# Side-chain changes in a minibinder against a bacterial IPExxxVDY family protein

The target was a bacterial IPExxxVDY family protein.

Target sequence: MELDYIANINGHDENLVRLYNFNKAEAIKFRNLLKETIIEKRQKLDLSEVDFIEPRNCNLIFGLFKSDEGILTKDNETFFCILTLSGFETMLKLIAPFCEKETRSYQYLYDIDNPTDLLFCPSATSYEE

Starting binder sequence: GPIYPTDADLRLFLKLGKPVRQTLMAEFAELAKLPGDEDAAAARNRPVLEEAAREYGVSRNDN

Here is the predicted structure of the unmutated complex.
Amino acid sequence: MELDYIANINGHDENLVRLYNFNKAEAIKFRNLLKETIIEKRQKLDLSEVDFIEPRNCNLIFGLFKSDEGILTKDNETFFCILTLSGFETMLKLIAPFCEKETRSYQYLYDIDNPTDLLFCPSATSYEE
Amino acid sequence: GPIYPTDADLRLFLKLGKPVRQTLMAEFAELAKLPGDEDAAAARNRPVLEEAAREYGVSRNDN
């Protein structure tokens, strides 16, 4: 599973953080880790500490908050995905299909009015410049 | 979420602005009610994607 950030992906001032290039087994590991860390332990999840996730150009940290803020950053290097407990429970439901079978689908892991989206995509798509 | 048989289809979709993508995702959700596998779903979604790309001046060959 790989992690990257793509600024201005389409000329509409939209940015994308991706979790990509993964199979069913890695989707299961990620779902279990997210559930255990955020839902059960109420702790932040720093993806730089996860051995099956390869950061390409950024780091991503999941954290609980009182409102669903989406992805925030001060430096375009470290990103914070800040959601409510309900926001993360919805994220787990959106991940579930990727844990049940190998698929070519993709999913946005939240729907928030934020210029940066979080994409969950098994594809190994390169966005080379 | 939408089913695309190639990375090029997903890249084309992501080149569209968010309001257009949200409209397409609603159409893809309606098409997903039809029977078939992922290849059938992709075949139904591709013409809808290509029409939107043409309407909004986005090319499959851009980057």
């Amino acid at each position: 599973m790989e992690l990257d950030y793509i600024a201005n992906i389409n000329g509409h001032d939209e940015n994308l953080v991706r979790l990509y290039n993964f199979n069913k087994a890695e989707a299961i590991k990620f779902r279990n880790l997210l559930k255990e860390t955020i839902i059960e332990k109420r702790q932040k999840l720093d993806l730089s500490e996860v051995d099956f996730i390869e950061p390409r150009n950024c780091n991503l940290i999941f954290g609980l908050f009182k409102s669903d803020e989406g992805i925030l950053t001060k430096d375009n290097e470290t990103f914070f995905c800040i959601l409510t407990l309900s926001g993360f429970e919805t994220m787990l439901k959106l991940i579930a299909p990727f844990c049940e079978k190998e698929t070519r689908s993709y999913q946005y892991l939240y729907d928030i009015d934020n210029p940066t989206d979080l994409l969950f995509c098994p594809s190994a798509t390169s966005y080379e410049e | 979420g939408p089913i695309y048989p190639t990375d090029a289809d997903l890249r084309l979709f992501l080149k569209l602005g968010k309001p257009v993508r949200q409209t397409l995702m609603a159409e893809f959700a309606e098409l997903a009610k039809l029977p078939g596998d992922e290849d059938a779903a992709a075949a139904r979604n591709r013409p809808v994607l290509e029409e939107a790309a043409r309407e909004y001046g986005v090319s499959r060959n851009d980057n």

All structures were computed rather than measured, as was each effect, which came from comparing the predicted interfaces.

## 1. Variant L16K

The predicted effect of L16K on binding was severely detrimental. In the starting design, which served as the first baseline, binder L16 lay in a loop and hydrogen-bonded through its backbone to target N10. With lysine, the binder could not be placed reliably on the target. Since lysine has the same backbone, the leucine side chain may have helped to hold the loop in shape. The change was discarded.

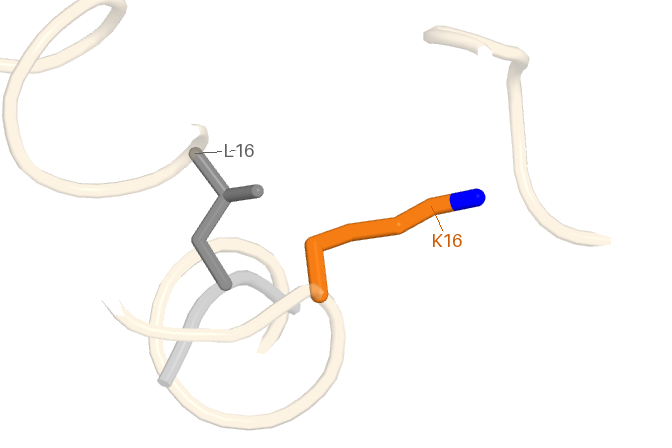
L16K on the earlier design's pose, with the old side chain gray and the new one orange; target residues, otherwise blue, are too distant to be drawn. The close-ups each come from a single predicted structure, whose polar contacts are dashed; some don't hold up in repeat predictions, and the text doesn't count them.

## 2. Variant L14V

The binder bearing L14V was predicted to hold the target far less well than the baseline. L14, in binder helix 1, had rested against target Y127 and made a backbone hydrogen bond to target N10, whereas the variant had no dependable binding mode. Valine is shorter and less suited to a helix, so it may have disturbed both interactions. Leucine was retained.

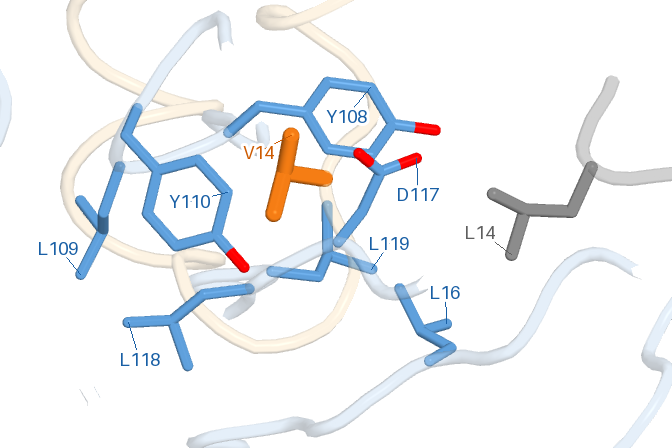
L14V on the earlier design's pose, with target residues including L16, Y108, D117 and L119.

## 3. Variant K18N

Modelled binding after K18N was much weaker. From helix 2, binder K18 had formed a salt bridge with target D117, a hydrogen bond to the backbone of target I112 and, through its own backbone, another to target E14. The variant's position on the target was uncertain, plausibly because asparagine lacks the charge and reach that this acidic patch calls for. The baseline kept its lysine.

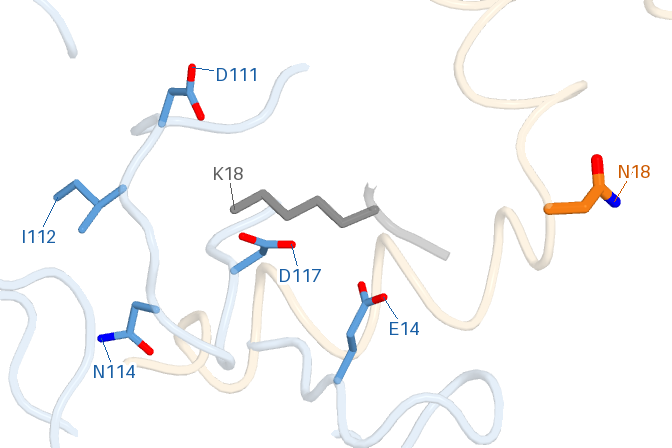
K18N on the earlier design's pose, with target E14, D111, I112, N114 and D117.

## 4. Variant L10F

With L10F, predicted binding went up sharply. Leucine in binder helix 1 had contacted target Y106, and phenylalanine reached target L119 as well. Binder D7 gained a hydrogen bond to Y106, while binder P2 and F13 lost their packing against that tyrosine and binder R11 its packing against target T125. Phenylalanine may have fitted this hydrophobic surface better, although the contacts did not establish which difference mattered. The variant became the baseline.

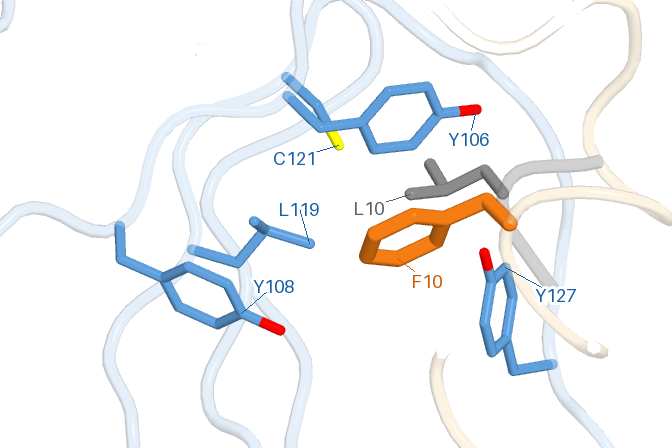
L10F with target Y106, Y108, L119, C121 and Y127.

## 5. Variant Y56H

When Y56H was compared with the baseline, the computed outcome was flat for binding. Neither tyrosine nor histidine at this position in binder helix 3 made a persistent contact with the target, which probably explained why the rings were interchangeable. The change was not carried forward.

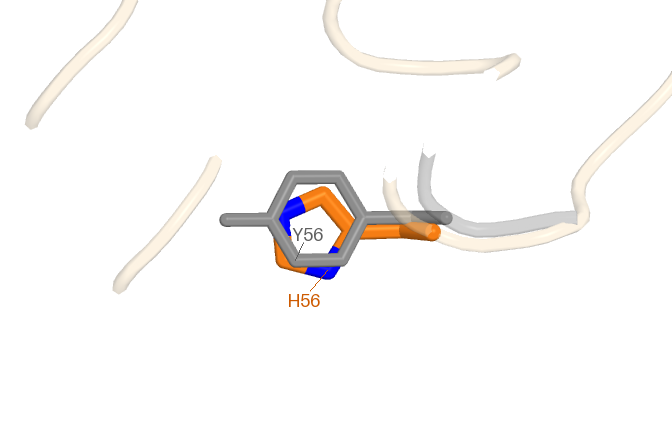
Y56H, with no target residue near enough to be drawn.

## 6. Variant P5L

P5L in the binder was expected to raise affinity for the target substantially. Proline, in the loop before helix 1, had no stable target contact, and leucine only grazed target R104 and Y106. Nearby, however, binder I3 gained packing against target Y106 and Y108. Binder D7 lost its packing against target T125, and binder R11 its hydrogen bond to the backbone of target S126. The benefit may have been indirect, with removal of the rigid proline letting the loop settle against the tyrosines. P5L/L10F became the baseline.

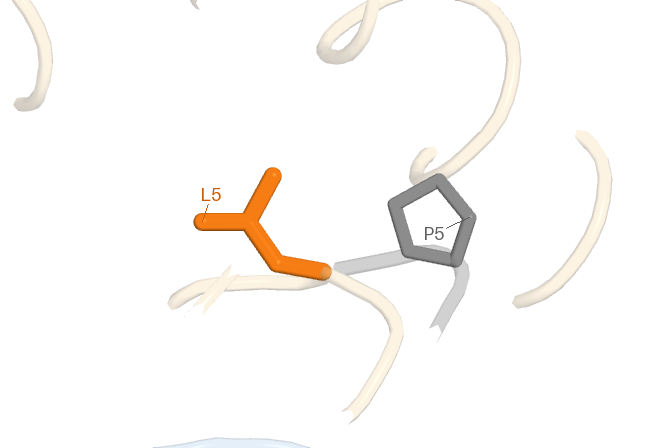
P5L, with the old binder laid onto the new pose and no target residue close enough to be drawn.

## 7. Variant G1N

The computed effect of G1N on binding was neutral. Glycine at the binder's N-terminus made only glancing contact with target Q107, and so did asparagine, whose amide found no lasting hydrogen-bond partner on the target. The baseline was unchanged.

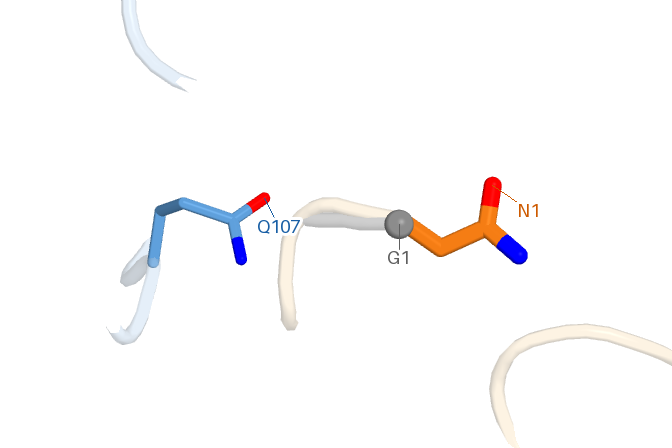
G1N with target Q107.

## 8. Variant G17P

The binder bearing G17P was predicted to hold the target about as well as the baseline. Glycine, in the loop before binder helix 2, had brushed target N10, H12 and E14. Proline lay more firmly against H12, but the hydrogen bond from binder Q22 to target D111 disappeared. These differences may have offset each other, or each may have been minor. Glycine was retained.

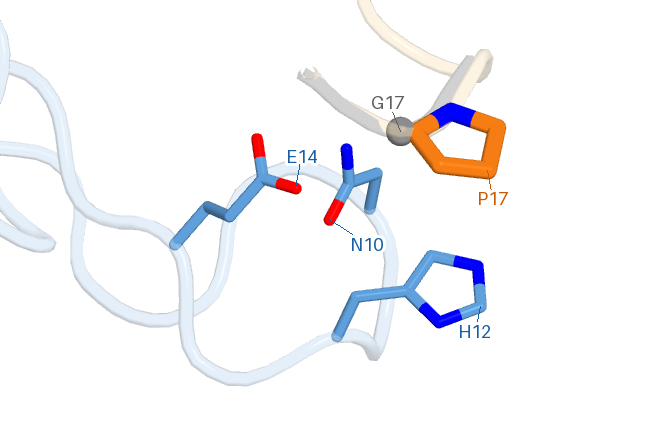
G17P with target N10, H12 and E14.

## 9. Variant F10M

Modelled binding after F10M was essentially the same. Methionine preserved the contacts of phenylalanine with target Y106 and L119, and binder L14 gained one with target I9. A flexible nonpolar chain could apparently stand in for the aromatic ring, suggesting that ring stacking was not required. The baseline kept F10.

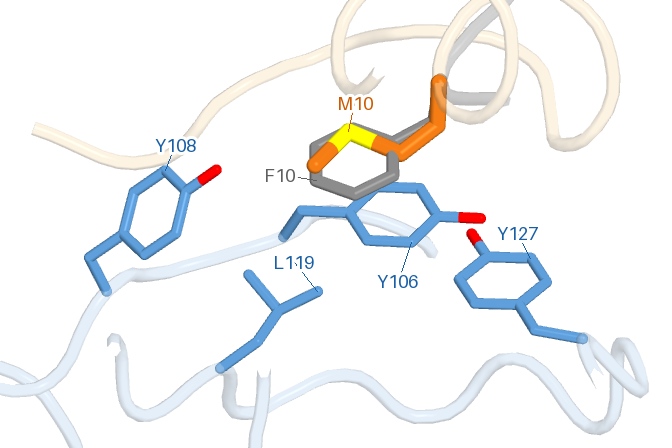
F10M with target Y106, Y108, L119 and Y127.

## 10. Variant F10I

With F10I, predicted binding stayed about level. Isoleucine maintained contact with target Y106 but not L119, while target Y108 gained packing from binder F13 and a hydrogen bond from binder R21. Reaching L119 therefore seemed dispensable, at least with P5L present, and the contacts left unexplained why the similar leucine had fared so much worse than phenylalanine. The change was not adopted.

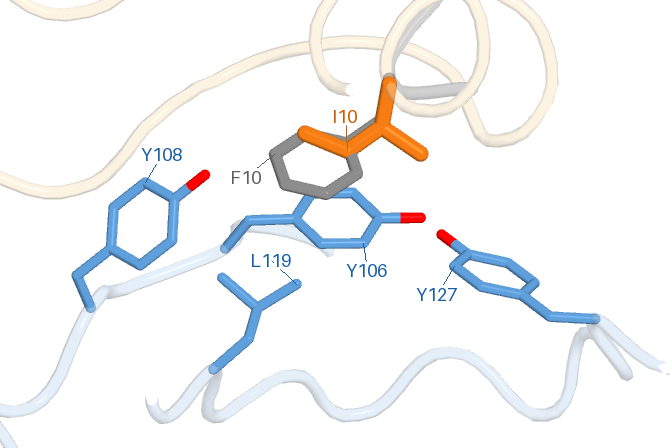
F10I with target Y106, Y108, L119 and Y127.

## 11. Variant F13V

Set against the baseline, F13V gave a computed outcome that was negative for binding. F13, in binder helix 1, had lightly touched target Y108, whereas valine made no sustained target contact. Binder M25 also lost its packing against Y108. New contacts from binder P2, F10 and L14 to target P97, Y108 and I9, respectively, did not compensate. The large ring may have supported neighbouring side chains around Y108, and it was retained.

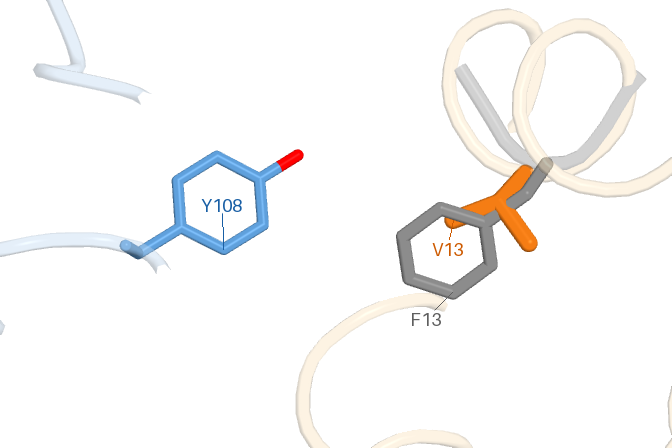
F13V with target Y108.

## 12. Variant I3V

I3V in the binder was expected to leave affinity for the target largely intact. In the N-terminal loop, valine preserved both the backbone-to-backbone hydrogen bond with target Y106 and the packing against it, but no longer reached target Y108. The extra reach of isoleucine thus appeared to contribute little. The baseline remained as it was.

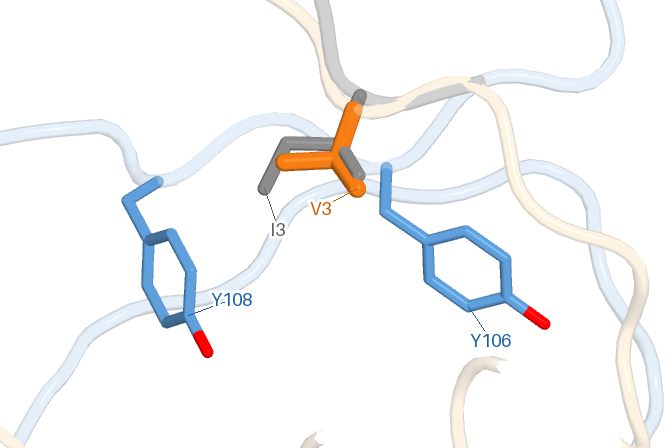
I3V with target Y106 and Y108.

## 13. Variant F10H

The predicted effect of F10H on binding was detrimental. Like phenylalanine, histidine lay against target Y106 and L119, and it added hydrogen bonds to target Y108 and Y127. Binder F13 also gained packing against Y108, and binder K18 a hydrogen bond to the backbone of target N114. One interpretation is that these additions did not repay the cost of withdrawing a polar ring from water into a largely hydrophobic site. F10 was kept.

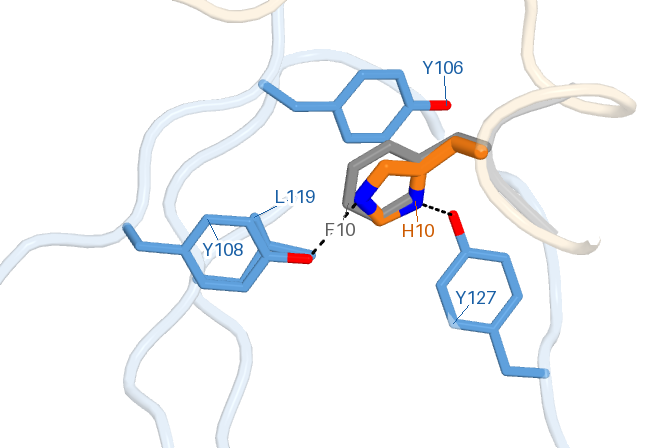
F10H with target Y106, Y108, L119 and Y127.

## 14. Variant R21N

The binder bearing R21N was predicted to hold the target much more weakly than the baseline. R21, a helical turn from K18 in binder helix 2, had formed salt bridges with target E14 and D117. With the short, neutral asparagine, no well-defined complex emerged. As with K18N, this suggested that the acidic patch needed long, positively charged partners. The change was discarded.

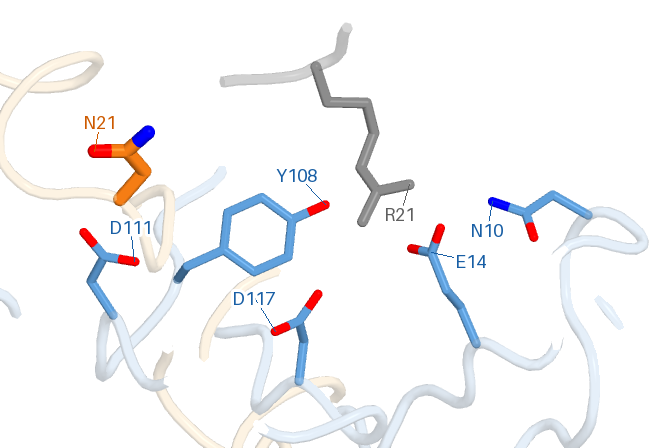
R21N on the earlier design's pose, with target N10, E14, Y108, D111 and D117.

## 15. Variant A26R

Modelled binding after A26R was about the same. Although this position also lay in binder helix 2, neither alanine nor arginine engaged the target consistently. Extra positive charge seemed to offer nothing without an acidic partner, and alanine was retained.

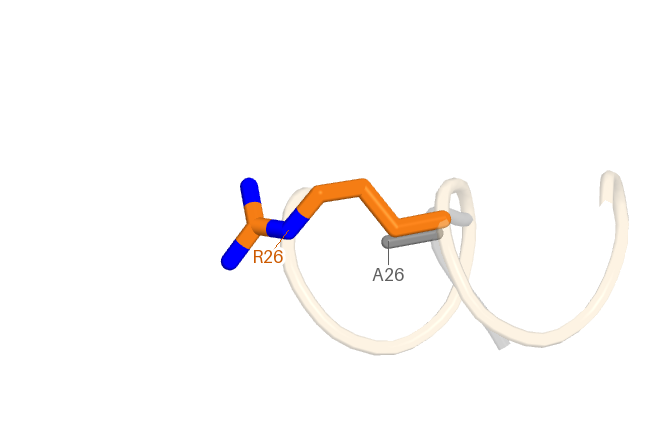
A26R, with no target residue near enough to be drawn.

## 16. Variant K15L

With K15L, predicted binding held roughly steady. Lysine at the end of binder helix 1 had skimmed target N10 and H12, and leucine made similarly faint contact with these and with target I9. Unlike K18, this lysine appeared peripheral and its charge dispensable. The change was not carried forward.

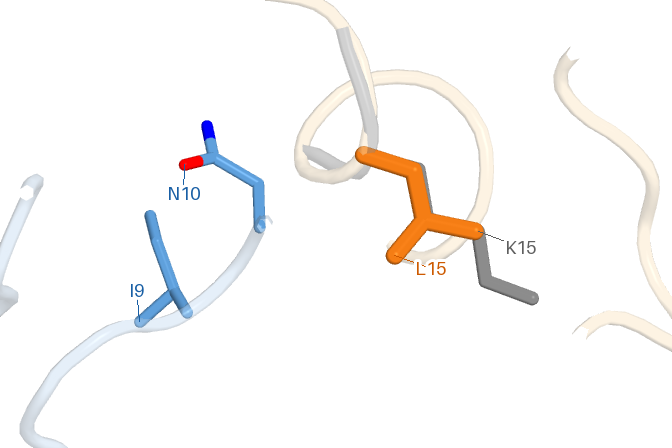
K15L with target I9 and N10.

## 17. Variant G17R

For G17R against the baseline, the computed outcome was flat for binding. Where the binder's loop glycine had made marginal contact with target N10, H12 and E14, arginine leaned against H12 without forming a salt bridge to E14. Binder L14 also gained contact with target I9. As with proline, closer contact with H12 brought no evident benefit, and glycine was kept.

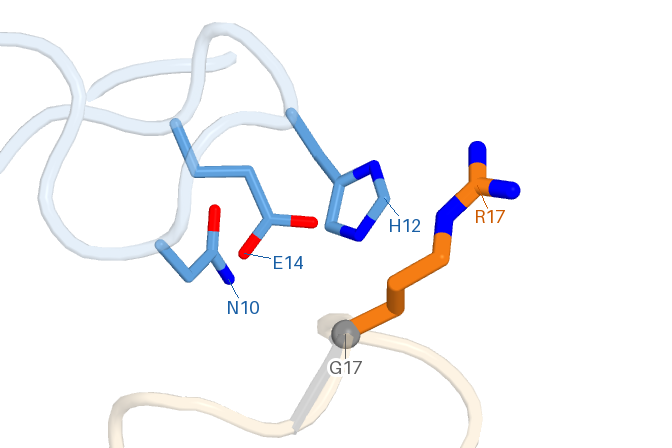
G17R with target N10, H12 and E14.

## The resulting design and the target's preferences

The best design overall was P5L/L10F, which was predicted to bind far better than the starting design and had a confidently modelled interface.

Final binder sequence: GPIYLTDADFRLFLKLGKPVRQTLMAEFAELAKLPGDEDAAAARNRPVLEEAAREYGVSRNDN

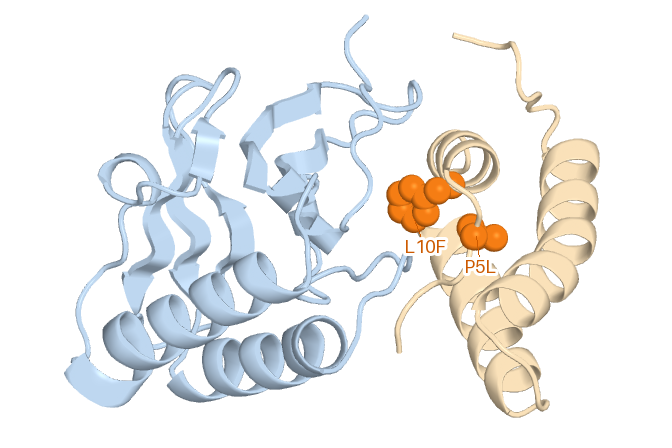
The whole final complex, with the target pale blue, the binder pale orange and the side chains changed by P5L/L10F as orange spheres.

The predictions favored long, positively charged side chains at binder positions 18 and 21, facing target E14 and D117. They also favored leucine at binder positions 14 and 16, whose backbones hydrogen-bonded to target N10, with L14 additionally resting against target L16 and Y127. Asparagine at 18 or 21, valine at 14 and lysine at 16 were the changes most to be avoided.

Around target Y106, Y108 and L119, the predictions favored nonpolar packing. At binder position 10, phenylalanine, methionine and isoleucine served comparably, whereas histidine was poorer despite its hydrogen bonds, and leucine, compared before P5L was introduced, was much poorer. Phenylalanine was preferred to valine at 13, and leucine strongly to proline at 5. Either isoleucine or valine suited position 3, where the backbone paired with that of target Y106.

The final model also showed binder Y4 against target S105 and binder R11 against target Y127, along with binder M25 against target Y108. Polar contacts ran from binder D7 to target R104, Y106, S123 and T125, from binder Q22 to target D111, and from binder E38 to target T103 and R104. These binder positions were never varied, so their preferences remained unknown. The changes tried at positions 1, 15, 17, 26 and 56, at the edge of the interface or away from it, made little difference to predicted binding.